The starting design is an antibody Fv modeled against MliC, a membrane-bound inhibitor of c-type lysozyme from Enterobacterales. Its heavy chain (VH) lies across the target's strands and reaches around a turn between two of them, while its light chain (VL) meets that turn and a neighboring loop. All structures and binding effects here are computed, and none has been tested by experiment.

Target sequence: MKKMLLAVLALGLTGCVNPYNYREDQKPEALFSTSRDASDVQQCILAAWQNTPLMSAILQQKTGMYYSVLASGDNVDVYSDNGRTLIKFYSLRGSLDITNGKEKRISGIKSCL

Starting design: VH: EVQLQQSGAELVKPGASVKLSCKASGYNIYFIEAYWVKQRPGQGPEWIGEIYPSFDVTKFNEKFKSKATLTVDKSSSTAYIQLSSLTSEDSAVYYCSSYALPPNSPHGKEYWGQGTTLTVSS VL: DVVMTQTPKFLLVSAGDRVTITCKASQSAKDKVAWYQQKPGQSPKLLIYYASKRQTGVPDRFTGSGYGTDFTFTISAVQAEDLAVYFCQQSYGETVTFGGGTKLEIK

The two are predicted to dock like this:
């Protein structure tokens, strides 16, 4: 009884998505590819999301091979793979998404392909 | 094992339309791109266009914009090309290609179908 | 559109010979050039991407080089199984274009 309760509480406290684990803890919302260089695409998405920030700070981050743009749970990774630039978009926005935030983020990504 | 299996050879009359298919097996078509190439005998390939299954976004070679329509059925993991107003100039082998990305990996791979021969004869 | 001018169109060589094929792009493709091999009756096979990187499983006798507009593909010692048509592809920018191909035959 006590051991099972402790395990449930511990799991609940360690399950938060953050700027460093989202790619491991979430399924991508959308995938894209382009022939443009990964760093150029990151800068383009950064600018596009800054033009429609949705009340979030828009930050860039480099983690290993990933050129990322982060917007408070709307996160995109841009990287090179076998002669292609790949883009993975992740979002904490639920299925309701009343402000169409996912679509607005995706529209910004699509403008950079 | 990943394979792209294309539909069988087609013999059609001028003016008709045809829809060719390209089915992925051994993985879900997840989901970077599907693209199509036309190759006439003794000639270099021509890129027709590509489609990104996650969004119905299509890029075309301008030469083919009015000739070809690209679609993807995600549930069957099948890409399609429809060719309209066929002429003898459309007689060729049509290849599909896909960059397939397993859900758990950052690394994908380029796969090619075996080609579909289209013959347009009067 | 970026035109890829591929030369030569035809090569007849002996086993062991060095083969050189070139592609010139009408505008910069940076390093976004690939080289494909197409054996008779088969679909294209990617050999080289990013101008110079070998795809996994491709023998080291196949090499590529170049940046911008001038690209070179080399087979250092041709083998009988290398009989194929070879073509370059650029994928920089909004379109994909291929070279016209080089038919390689072995005496």
């Amino acid at each position: 009884m006590k051991k099972m309760l402790l395990a449930v509480l511990a799991l609940g406290l360690t399950g938060c998505v953050n700027p460093y684990n989202y790619r491991e803890d979430q399924k991508p919302e959308a995938l894209f590819s382009t022939s443009r260089d990964a760093s150029d695409v990151q800068q383009c998405i950064l600018a596009a999301w800054q033009n429609t920030p949705l009340m979030s700070a828009i930050l860039q981050q480099k983690t290993g091979m990933y050129y990322s743009v982060l917007a408070s749970g709307d996160n995109v990774d841009v990287y090179s793979d076998n002669g292609r630039t790949l883009i993975k978009f992740y979002s904490l926005r639920g299925s309701l998404d009343i402000t169409n935030g996912k679509e607005k983020r995706i529209s910004g990504i699509k403008s950079c392909l | 094992e990943v394979q792209l299996q294309q539909s069988g050879a087609e013999l059609v009359k001028p003016g008709a339309s045809v829809k060719l298919s390209c089915k992925a097996s051994g993985y879900n078509i997840y989901f970077i791109e599907a693209y199509w190439v036309k190759q006439r005998p003794g000639q270099g390939p021509e890129w027709i266009g590509e489609i990104y299954p996650s969004f119905d976004v299509t890029k075309f070679n301008e030469k083919f914009k009015s000739k070809a329509t690209l679609t993807v059925d995600k549930s069957s993991s099948t890409a399609y090309i429809q060719l309209s107003s066929l002429t003898s100039e459309d007689s060729a082998v049509y290849y599909c290609s896909s960059y397939a990305l397993p859900p758990n990996s950052p690394h994908g791979k380029e796969y090619w179908g075996q080609g579909t021969t289209l013959t347009v004869s009067s | 559109d970026v035109v890829m001018t591929q030369t030569p169109k035809f090569l007849l060589v002996s086993a062991g010979d060095r083969v050189t094929i070139t592609c010139k792009a009408s505008q910069s493709a940076k390093d976004k050039v690939a080289w494909y091999q197409q054996k008779p009756g088969q679909s294209p096979k990617l050999l080289i991407y990013y101008a110079s990187k070998r795809q996994t499983g491709v023998p080291d006798r196949f090499t590529g080089s170049g940046y911008g507009t001038d690209f070179t593909f080399t087979i250092s010692a041709v083998q009988a199984e290398d009989l194929a048509v070879y073509f370059c592809q650029q994928s920089y920018g909004e379109t994909v274009t291929f070279g016209g191909g080089t038919k390689l035959e072995i005496k």

Numbering is sequential along each chain, and binder residues carry VH or VL. CDR-H1 and CDR-H2 cover the target's L31 to S33 strand. CDR-H3 engages the target's D81 to R84 turn, where VH E33 and VH E110 both form salt bridges with R84. VL K30 and VL K32 pair with the target's D37.

How does the candidate VH I32->L + VL S91->E compare with the start? Predicted binding is reduced. VH I32 in CDR-H1 rests against the target's L31, S33 and L86, while VL S91 in CDR-L3 only grazes its S35. The candidate cannot be placed reliably, so its contacts are unknown. Leucine's different branching may fit the nonpolar patch poorly, or glutamate may be awkward beside the loop.

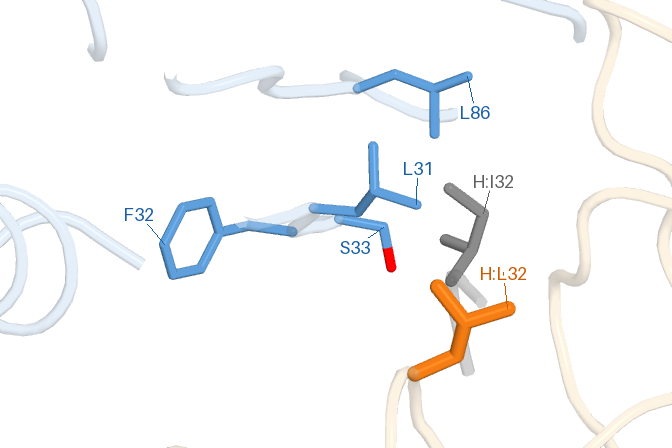
VH I32->L near the target's L31, F32, S33 and L86, with the old side chain gray, the new one orange and target residues blue. Each close-up shows one of several predicted models, with close polar atoms joined by dashes; the text follows the consensus of the predictions, so the two can differ.

What happens with VH S54->D + VL V96->H? Computed binding goes up, and both replacements are kept. In CDR-H2, the serine brushed the target's L31, and the aspartate has no lasting contact in this model. VL H96 comes just within reach of the target's S35, which valine did not. VH I32 adds contact with the target's F32, while VL G93 loses its hydrogen bond to S35. These small shifts do not clearly explain the gain.

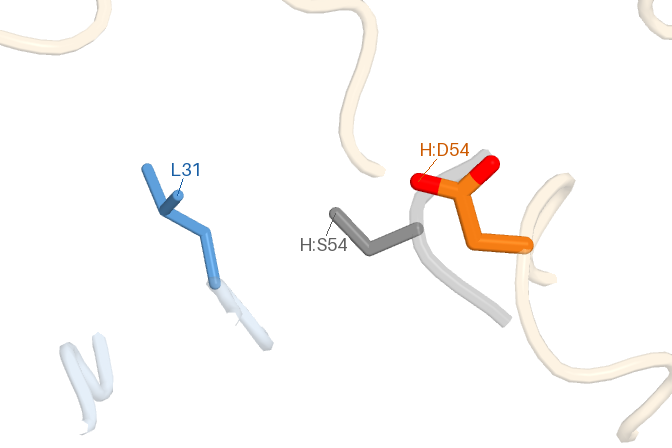
VH S54->D beside the target's L31.

What does VH Y52->Q + VL K53->S do? Predicted binding is greatly improved, making this the best design so far. In CDR-H2, VH Q52 keeps tyrosine's hydrogen bond to the backbone of the target's S33, adds one to its side chain, and lies against F32. A flexible amide that both donates and accepts hydrogen bonds plausibly suits this strand. VL position 53 has no persistent target contact before or after, so glutamine is the likelier contributor, though it is not tested alone.

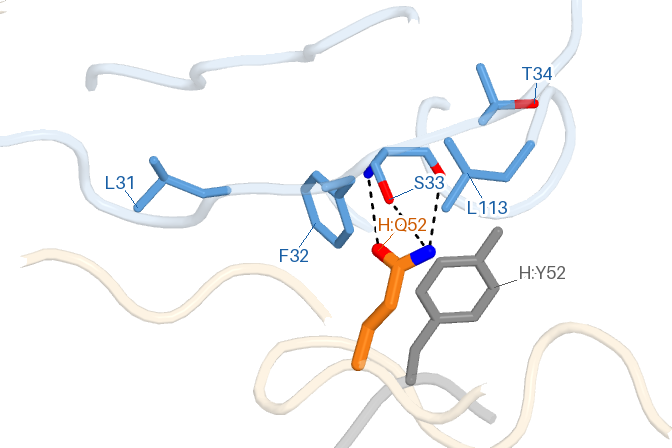
VH Y52->Q with the target's L31, F32, S33, T34 and L113.

How does VH Q52->L + VH Y99->F fare? It underperforms the best design so far in silico. VH L52 loses the hydrogen bonds to the target's S33 and only skims S33 and L113. In CDR-H3, VH F99 still sits against the target's N82, R84 and L86, but lacks tyrosine's hydrogen bonds to D81 and N82. Both replacements remove polar groups, suggesting that nonpolar contact alone is insufficient at one or both sites.

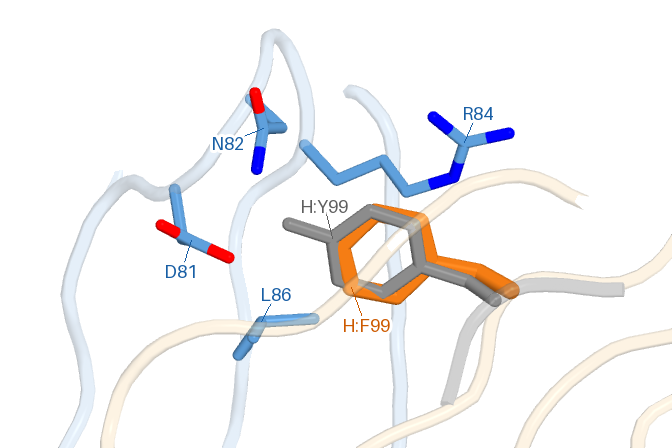
VH Y99->F with the target's D81, N82, R84 and L86.

What follows from VH Y99->D + VH G108->S, both in CDR-H3? Computed binding goes down. VH D99 forms a salt bridge with the target's R84 but gives up tyrosine's contacts with D81, N82 and L86. VH S108 keeps glycine's backbone hydrogen bonds and adds side-chain bonds to the target's D81 and R84. The new polar contacts apparently cannot make up for the missing ring, although the serine may carry its own cost.

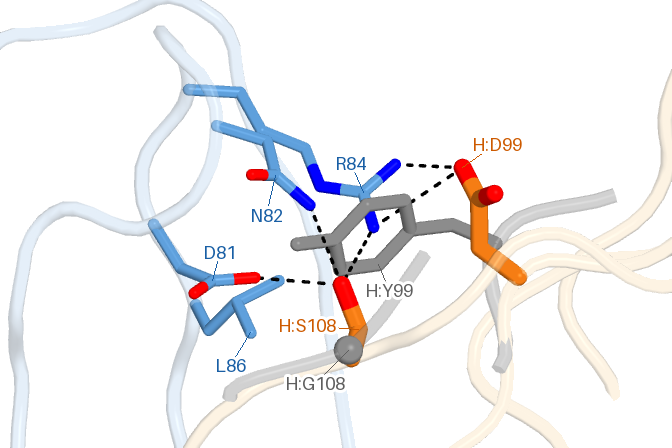
VH Y99->D + VH G108->S with the target's D81, N82, R84 and L86.

Where does VH K59->L + VH H107->Y land? Predicted binding is sharply reduced. VH K59 in CDR-H2 hydrogen-bonded to the target's S35, and leucine makes no regular contact. In CDR-H3, VH Y107 touches the target's M65 and D81 but loses histidine's hydrogen bond to D81. Either lost bond could matter, and the larger ring may be unable to position its hydroxyl for that carboxylate.

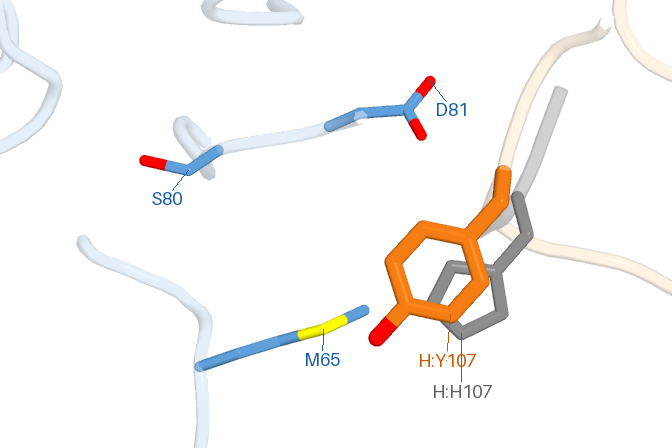
VH H107->Y with the target's M65, S80 and D81.

What is the effect of VH Y99->R + VL Y49->I? The candidate underperforms in silico. VH R99 makes a salt bridge with the target's D81, but puts positive charge beside R84 and loses tyrosine's contact with N82 and L86. In the framework, VL I49 still touches the target's N82 but no longer G83. Repulsion and poorer coverage of the turn may outweigh the new ion pairs, which include VH E50 with the target's R84.

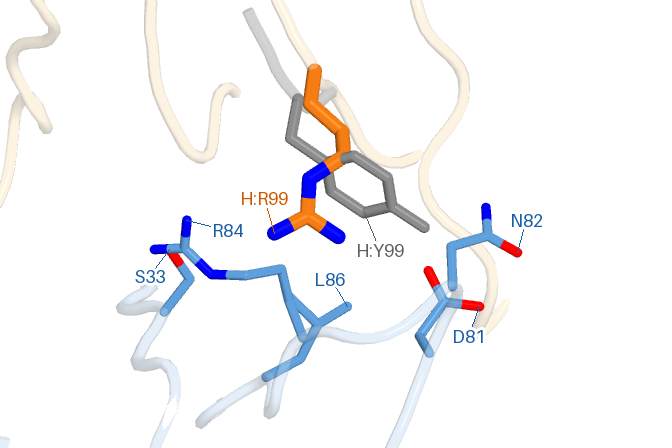
VH Y99->R with the target's S33, D81, N82, R84 and L86.

And VH Y99->R + VL K32->H? Computed binding falls. VH R99 bonds to the target's D81 and the backbone of N82, yet again sits close to R84, which loses its salt bridge to VH E110. In CDR-L1, VL H32 trades lysine's salt bridge with the target's D37 for hydrogen bonds to D37 and the S35 backbone. Two declines with different partners suggest that arginine is a poor match here.

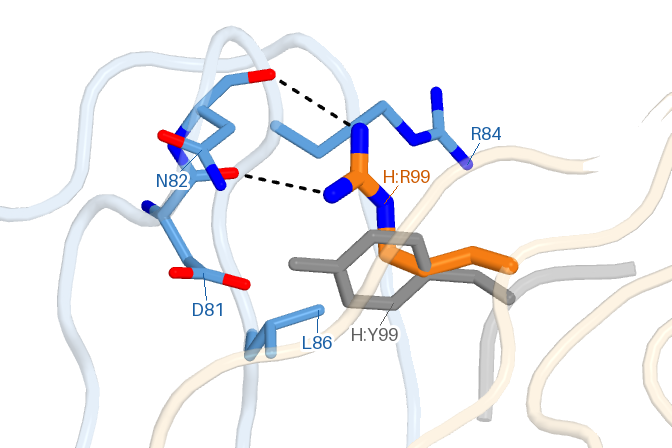
VH Y99->R with the target's D81, N82, R84 and L86.

How does VH P106->L + VH E110->Y compare? Predicted binding is essentially unchanged, and neither CDR-H3 replacement is kept. VH L106 retains the backbone hydrogen bond to the target's Y79 but loses proline's snug contact with M65 and Y79. VH Y110 exchanges the salt bridge with the target's R84 for contact with N82 and R84 and a hydrogen bond to the N82 backbone. Both changes may be neutral, or they may cancel.

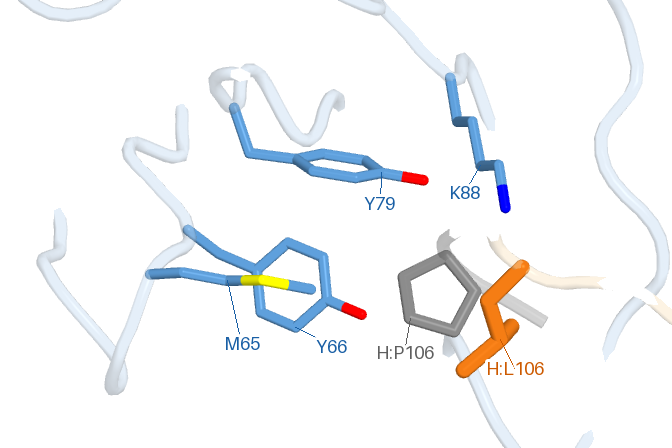
VH P106->L with the target's M65, Y66, Y79 and K88.

What comes of VH D54->V + VL Y49->D? Computed binding drops steeply. In the best design so far, VH D54 has settled against the target's A30 and F32 and hydrogen-bonds to the L31 backbone, while VL Y49 covers N82 and G83. Valine's side chain cannot hydrogen-bond, and aspartate offers no broad ring. Either could be responsible, but the modeled complex is too uncertain to tell.

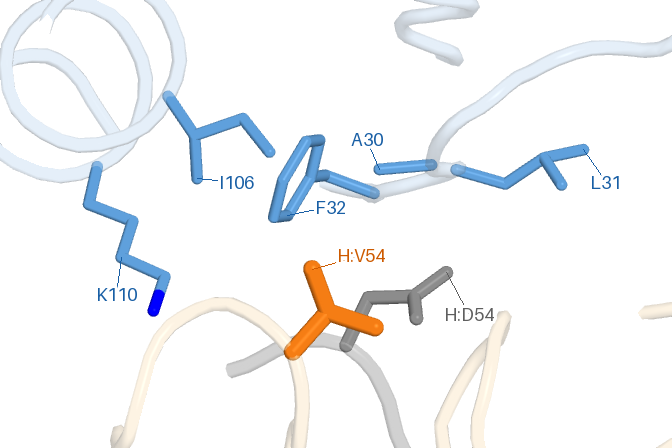
VH D54->V, overlaid on the earlier design's pose, with the target's A30, L31, F32, I106 and K110.

What about VH E50->N + VH Y99->Q? It underperforms by a wide margin in silico. VH E50 in CDR-H2 has only marginal contact with the target's S33, whereas VH Y99 engages D81, N82, R84 and L86. No dependable binding arrangement emerges. Losing the ring is a plausible cause, though removing the acid could contribute.

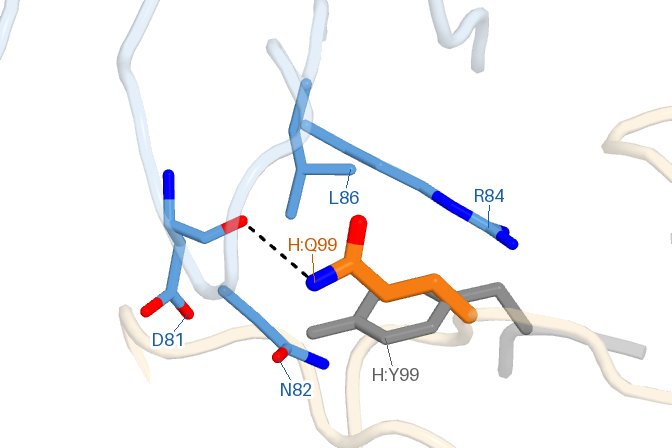
VH Y99->Q with the target's D81, N82, R84 and L86.

How does the model respond to VH D54->P + VH Y99->N? Predicted binding is strongly reduced, and the candidate's position on the target is unresolved. Proline constrains the CDR-H2 backbone and has no polar side chain for the target's L31 backbone. Asparagine is probably too short to span D81 to L86 on the target as tyrosine does. Their effects cannot be separated.

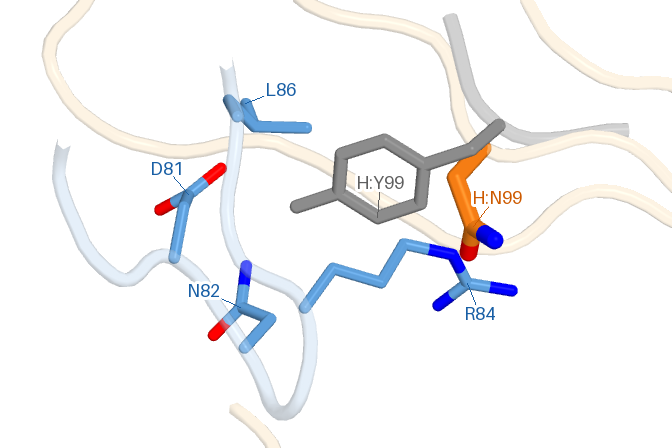
VH Y99->N, overlaid on the earlier design's pose, with the target's D81, N82, R84 and L86.

What does VH F55->Y + VH E110->H bring? It outperforms the best design so far in silico, and both replacements are kept. In CDR-H2, VH F55 touched the target's F32, K110 and L113. Tyrosine stays against F32, reaches A30 and the helix residues E103 and I106, and hydrogen-bonds to E29 and, through its backbone, K110. VH H110 gives up the salt bridge but lies against the target's R84 and bonds to the N82 backbone. Tyrosine made similar contacts there without a net gain, which points tentatively to VH Y55 as the main contributor.

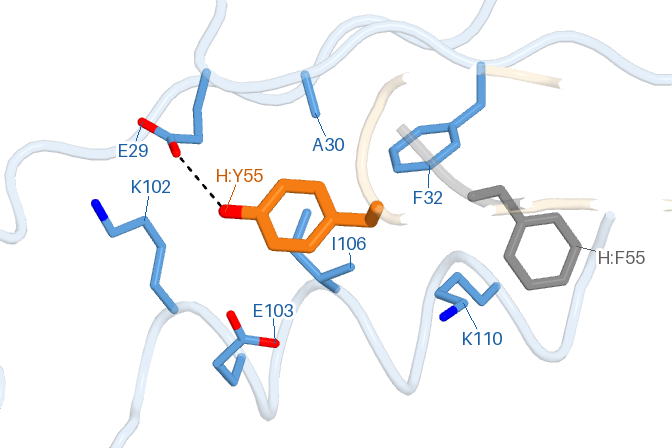
VH F55->Y with the target's E29, A30, F32, K102, E103, I106 and K110.

What results from VH E33->L + VH D56->G? Computed binding stays about level, and neither replacement is kept. In CDR-H1, VH L33 loses glutamate's hydrogen bond to the target's S33 and salt bridge with R84, retaining only faint contact. VH position 56 has no stable contact either way, while VH Q52 regains contact with the target's F32. The salt bridge may be worth little, or its loss may be offset.

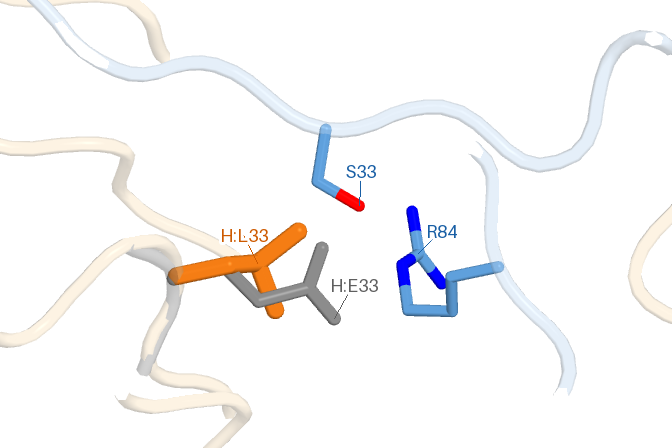
VH E33->L with the target's S33 and R84.

The best design overall carries VH Y52->Q + VH S54->D + VH F55->Y + VH E110->H + VL K53->S + VL V96->H. Its predicted binding is far better than the start's, and its interface is modeled with confidence.

Final design: VH: EVQLQQSGAELVKPGASVKLSCKASGYNIYFIEAYWVKQRPGQGPEWIGEIQPDYDVTKFNEKFKSKATLTVDKSSSTAYIQLSSLTSEDSAVYYCSSYALPPNSPHGKHYWGQGTTLTVSS VL: DVVMTQTPKFLLVSAGDRVTITCKASQSAKDKVAWYQQKPGQSPKLLIYYASSRQTGVPDRFTGSGYGTDFTFTISAVQAEDLAVYFCQQSYGETHTFGGGTKLEIK

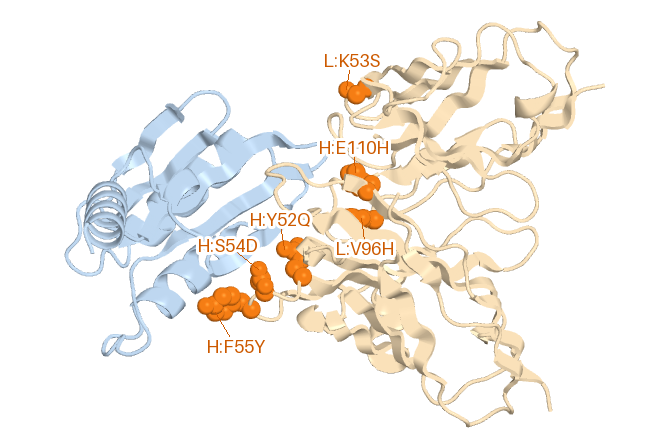
The whole final complex, with the target pale blue, the binder pale orange and side chains that differ from the start as orange spheres.

Since every candidate pairs two replacements, single-position lessons are inferences. Along the target's E29 to S33 strand, the predictions favor side chains combining close fit with hydrogen bonding: VH Q52 at S33, VH D54 at the L31 backbone, and VH Y55 between E29 and the helix. VH I32 supplies nonpolar contact with the target's L31, F32 and L86.

At the target's D81 to R84 turn, they favor tyrosine at VH position 99, since every candidate replacing it underperforms in silico, along with a hydrogen-bonding VH H107 and an aromatic VL Y49. The target's R84 appears to accept a neighboring ring in place of an acid, while its D37 remains paired with VL K30 and VL K32. The predictions argue against nonpolar replacements at VH positions 52 and 54, against positive charge beside the target's R84, and against trading the VH Y99 ring for a salt bridge.